How does a small protein loop recognise a surface that is both charged and greasy? The site considered here, on a DUF4258 domain-containing protein from the Parcubacteria group, sets arginines and a lysine among aliphatic and aromatic side chains. Covering nonpolar surface releases water favourably, whereas covering a charge is costly unless a partner replaces that water. A binder has to balance these effects position by position.

The target sequence is: MTIVFTKHARAKFAVLRRHGIRVTEEMVIRAVERPEAVDHARAPLRIAQTTLDAAHVLRVIYRTAGRRRIIITFYPGRITQYGNRTTA

The starting binder is a nanobody of 113 residues: DVQLVESGGGLVQPGGSLRLSCAASESTFSRYLYAWYRQGPGEQRELVAVIDPFDDTNYADSVKGRFTISRDNAKNMVYLLMSNLRPEDTAVYYCNRDSGDPWGQGTQVTVSS

Residues are numbered sequentially along each chain, with no antibody numbering scheme, and the nanobody's recognition loops are called CDR1, CDR2 and CDR3. Each mutant is made from the running best, at first the starting binder, and compared with it. All structures and binding outcomes described here come from computation, not from measurement.

## L33I, F54L and T57S

The binder's L33, in CDR1, rests against target I61 and Y75. In CDR2, F54 lies among target L16, H19, I21, Y75 and P76, while the backbone of T57 hydrogen-bonds to target H8. With L33I, F54L and T57S together, the predicted grip on the target is far looser than before.

The mutant has no reliable bound position, so its contacts cannot be read. Leucine may fill the phenylalanine's broad patch poorly, but the changes cannot be judged separately.

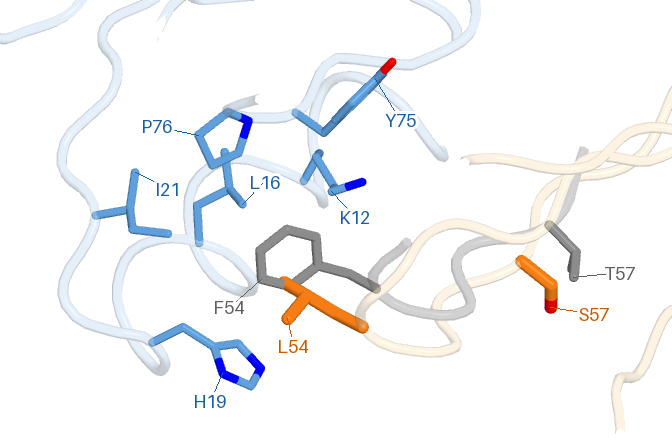
F54L and T57S near target K12, L16, H19, I21, Y75 and P76, with old side chains in gray, new ones in orange and target residues in blue. Dashes in these pictures mark polar contacts in a single prediction; some don't hold up in repeat predictions, and the text doesn't count them.

## T28N, Y32S and D101E

In CDR1, T28 has no lasting contact, and Y32 leans on the target's helical Q81 and Y82. D101, in CDR3, hydrogen-bonds through its backbone to target R42. What T28N, Y32S and D101E do together is boost predicted binding, and this mutant becomes the running best.

N28 now touches target Q81, S32 hydrogen-bonds to the same glutamine, and E101 adds a salt bridge to target R42. A small hydroxyl side chain plausibly suits the glutamine's amide, and glutamate reaches farther than aspartate, although no single change can be credited.

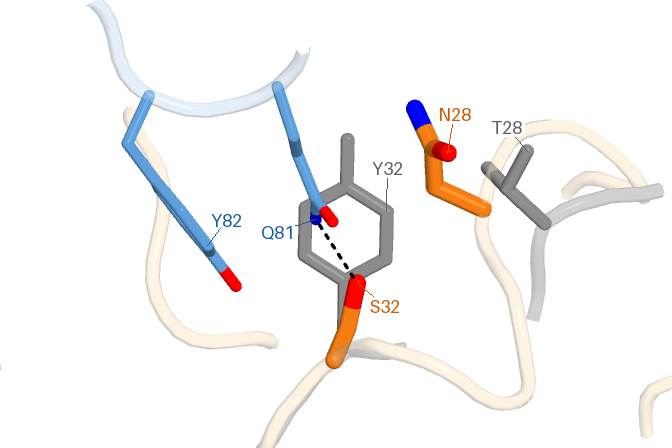
Y32S and T28N beside target Q81 and Y82.

## R97P

The backbone of R97, in CDR3, hydrogen-bonds to target R42, and R97P puts a rigid ring at that point. All told, the mutant is predicted to bind more weakly.

Proline keeps the backbone bond, but the neighbouring binder residue N96 loses its hydrogen bond to target R42. A new contact between framework Y37 and that arginine apparently does not compensate. Proline may constrain the loop in a way that misaligns its neighbour.

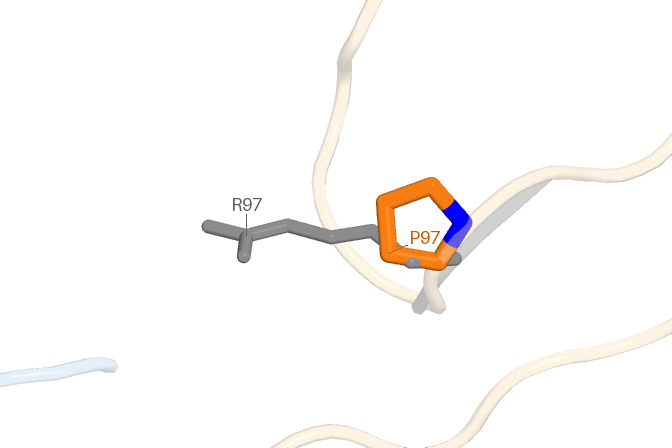
R97P, with no target residue near enough to be drawn.

## D52G

D52, in CDR2, forms a salt bridge with K12 on a target helix, and D52G removes the side chain entirely. The mutant's modelled grip is far looser than before.

Glycine makes no persistent contact, the binder shifts on the target, and binder D56 loses its hydrogen bond to target H8. The aspartate probably both pairs with the lysine and helps position the loop, and glycine's flexibility may add to the cost.

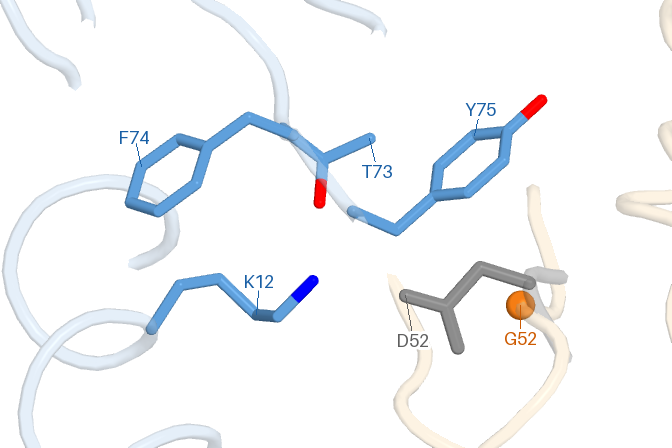
D52G with target K12, T73, F74 and Y75.

## D52Q, N96Q and D98N

Besides the pairing of binder D52 with target K12, this mutant alters CDR3. There N96 hydrogen-bonds to target R42, while D98 forms a salt bridge with target R59 and hydrogen-bonds to target Y75 and Y82. What D52Q, N96Q and D98N do is sharply reduce predicted binding.

No dependable complex emerges. Amides can hydrogen-bond but cannot balance a positive charge, so removing both acids is a likely cause, though the longer side chain at 96 may also matter.

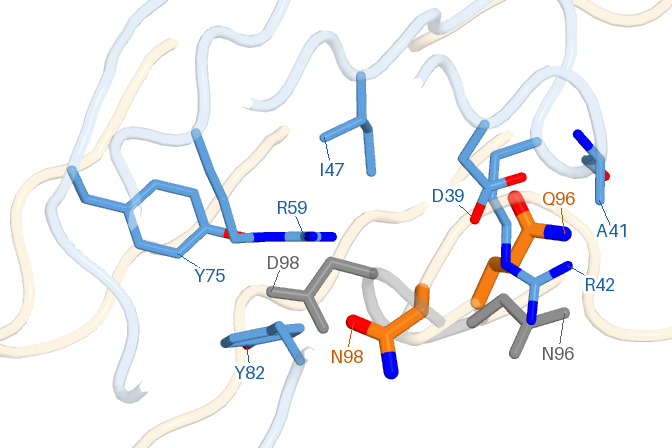
D98N and N96Q, with the mutant laid onto the earlier design's pose, near target R42, R59, Y75 and Y82.

## F54P

In the running best, the ring of F54 lies against target L16, H19, I21 and P76. F54P replaces it with proline. All told, this mutant is expected to bind far more weakly.

Its placement on the target is too uncertain to interpret. Proline is too short to span the same largely nonpolar patch and may also distort CDR2. The result agrees with the suspicion raised by the earlier mutant containing F54L.

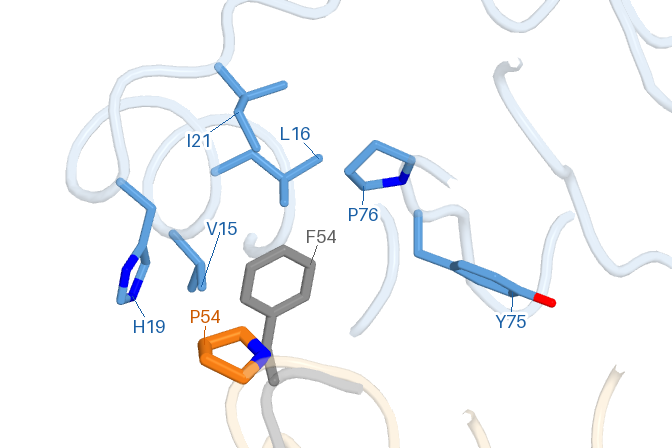
F54P among target V15, L16, H19, I21, Y75 and P76.

## S32G

The binder's S32 hydrogen-bonds to target Q81, and S32G takes away its side chain. The computed grip on the target is far looser than before.

Glycine only grazes target Y82, and binder N28 also loses touch with target Q81, although CDR2 gains contacts with target T73 and Y75. The serine seems to hold this stretch of CDR1 against the helix, through its hydrogen bond, its less flexible backbone, or both.

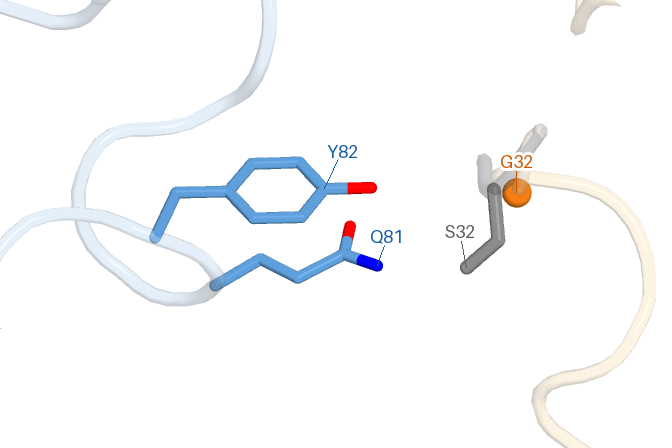
S32G next to target Q81 and Y82.

## N58F

N58, in CDR2, touches target H8 and I72 and hydrogen-bonds to the backbone of that isoleucine. What N58F does is boost predicted binding, and the change is carried forward.

Phenylalanine meets the same target residues without the hydrogen bond, and binder D56 gains contact with target V15. Covering the isoleucine with a nonpolar ring is probably worth more than a hydrogen bond that water could equally supply.

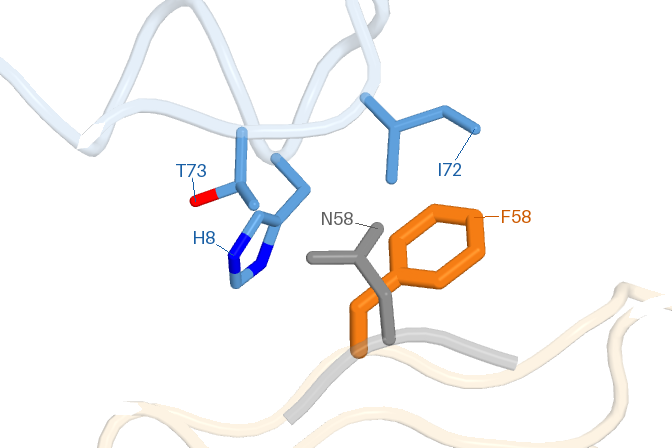
N58F with target H8, I72 and T73.

## S32T

S32T adds a methyl group to the CDR1 serine that hydrogen-bonds to target Q81. Overall, the mutant is predicted to bind about as well as the running best, which keeps its serine.

Threonine preserves the hydrogen bond, while binder P53 loses contact with target Y75. Set beside the glycine result, this suggests that either small hydroxyl side chain can serve here.

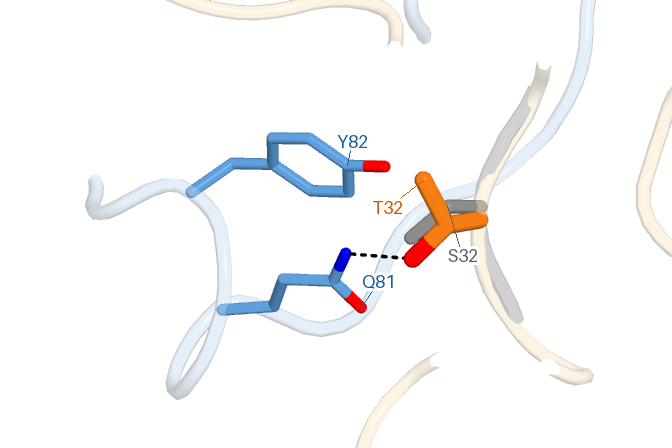
S32T beside target Q81 and Y82.

## D52S, F54Y and R97K

These changes involve the binder aspartate paired with target K12, the ring against target L16, H19, I21 and P76, and the arginine whose backbone bonds to target R42. With D52S, F54Y and R97K, the predicted grip is far looser than before.

S52 merely brushes target K12 and T73. Y54 meets target Y75 but no longer I21, and K97 retains the backbone bond. Loss of the salt bridge is the likeliest explanation, given D52G, but the tyrosine's hydroxyl may also be unwelcome.

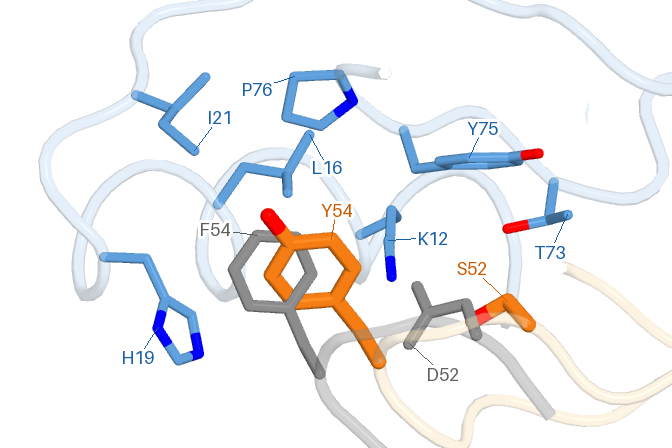
F54Y and D52S near target K12, L16, H19, I21, T73, Y75 and P76.

## S99G

In the running best, S99 of CDR3 sits against target Y82. What S99G does is reduce modelled binding.

Glycine gives up that contact and only skims target A41 and R42. The cost may come from the lost packing or from a more mobile loop, which pays more entropy on binding.

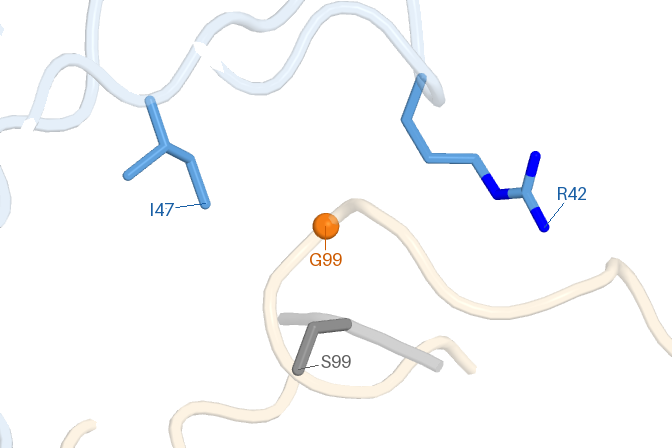
S99G, with the old binder laid onto the new pose, near target R42 and I47.

## D56Y

D56, in CDR2, hydrogen-bonds to target H8, forms a salt bridge with target K12 and touches target V15. D56Y exchanges the acid for a phenol ring. All told, the mutant is expected to bind much as before, and it is not kept.

Tyrosine lies against target H8, K12 and T73 and hydrogen-bonds to the target backbone at H8 and A9. These contacts seem roughly to repay those lost, so the charge at binder position 56 appears replaceable.

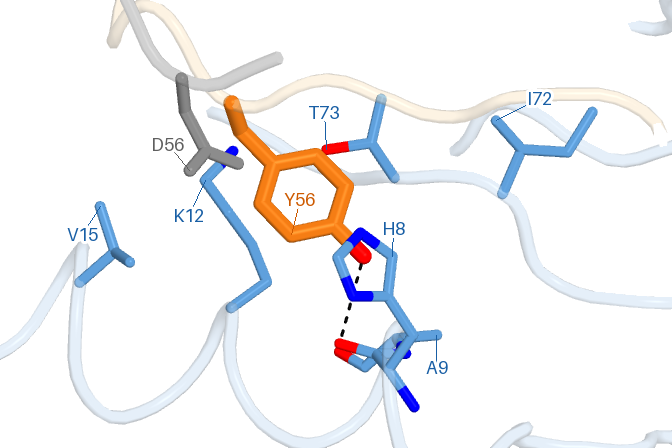
D56Y with target H8, A9, K12, V15, I72 and T73.

## D56F

D56F replaces the same aspartate, with its contacts to target H8, K12 and V15, by a ring without a hydroxyl. The mutant's predicted grip is tighter than before, and it becomes the running best.

F56 nestles against target H8, A11, K12, V15 and T73. Binder V50 now reaches target I72, and binder D52 regains a hydrogen bond to target T73, as it also does with tyrosine at 56. Unlike tyrosine, phenylalanine covers the nonpolar target A11 and V15, which may explain its advantage. The lysine still has D52 as a charged partner.

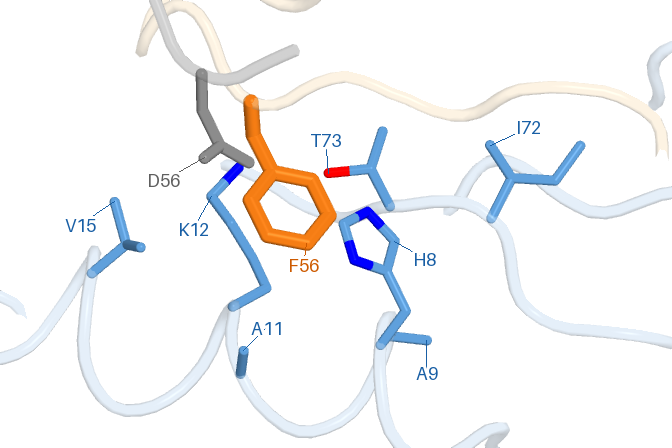
D56F among target H8, A11, K12, V15 and T73.

## R31K

R31, in CDR1, lies against target R78 despite their like charges, and its backbone hydrogen-bonds to target Y82. R31K leaves predicted binding essentially as it was, so the arginine stays.

Lysine keeps the backbone bond and no longer meets target R78. Relief of repulsion may offset the lost packing, or the side chain may simply contribute little.

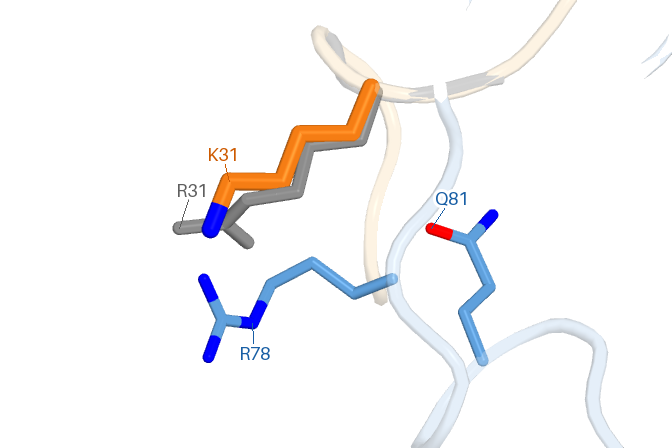
R31K near target R78 and Q81.

## R31E, F58H and D98E

Binder R31 adjoins target R78, binder F58 covers target I72, and binder D98 engages target R59, Y75 and Y82. Taken as a whole, the mutant with R31E, F58H and D98E is computed to bind more weakly.

E31 keeps its backbone bond but forms no salt bridge with target R78, and H58 still touches target I72. E98 retains the salt bridge but loses the hydrogen bond to target Y75 and the backbone bond to target R59. The longer acid may fit this network poorly, and histidine is a more polar cover for isoleucine, but neither effect is isolated.

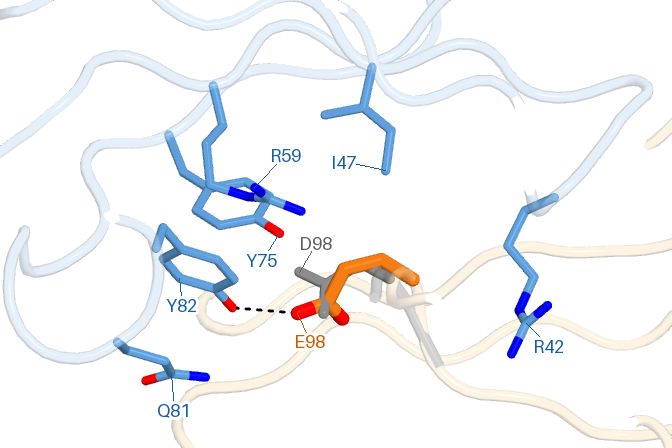
D98E with target I47, R59, Y75 and Y82.

## S32Y, F56D and E101D

S32Y, F56D and E101D restore starting residues. They replace the serine bonded to target Q81, the ring against target H8, A11, K12, V15 and T73, and the glutamate whose backbone bonds to target R42. The mutant's modelled grip is far looser than before.

Y32 touches target Q81 and Y82 without the serine's hydrogen bond, and binder N28 loses its contact. D56 recovers its salt bridge but covers less of the target, while D101 keeps the backbone bond. The earlier single change implicates position 56, and the rearranged CDR1 contacts probably add to the loss.

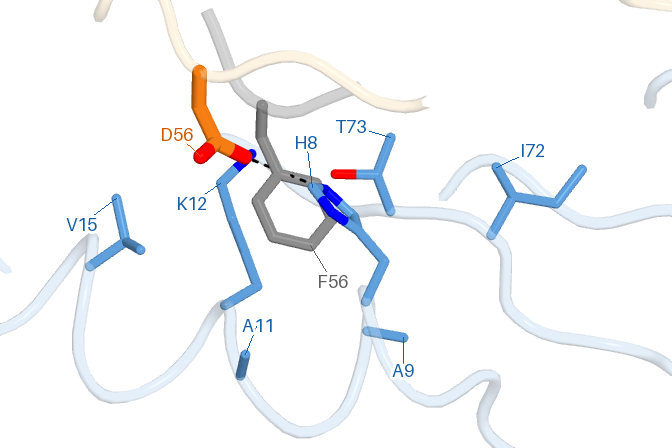
F56D beside target H8, A11, K12, V15 and T73.

## What the target asks of a binder

The best design overall is the D56F mutant, which also carries T28N, Y32S, N58F and D101E. It is predicted to bind far better than the starting nanobody, and its interface is modelled with confidence.

Its sequence is: DVQLVESGGGLVQPGGSLRLSCAASESNFSRSLYAWYRQGPGEQRELVAVIDPFDFTFYADSVKGRFTISRDNAKNMVYLLMSNLRPEDTAVYYCNRDSGEPWGQGTQVTVSS

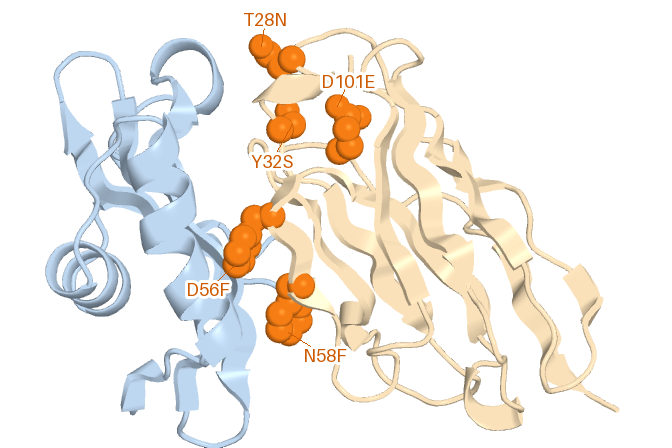
The whole final complex, with the target in pale blue, the binder in pale orange and the side chains that differ from the start as orange spheres.

The predictions favour aspartate at binder positions 52 and 98, facing target K12 and R59, with the more direct evidence at 52. They favour phenylalanine at binder positions 54, 56 and 58, covering the target's nonpolar surfaces around L16 and I21, A11 and V15, and I72 respectively. At binder position 32 they favour serine or threonine, hydrogen-bonded to target Q81. CDR3 holds target R42 through N96 and the backbone of E101, with framework W103 alongside, while binder position 31 accepts either arginine or lysine.

They argue against glycine at binder positions 32, 52 and 99, against proline at 54 and 97, and against removing the charge at 52 and 98 together. Yet not every salt bridge needs preserving: with D52 paired to the target's lysine, the predictions prefer a plain aromatic ring at 56 to a second acid.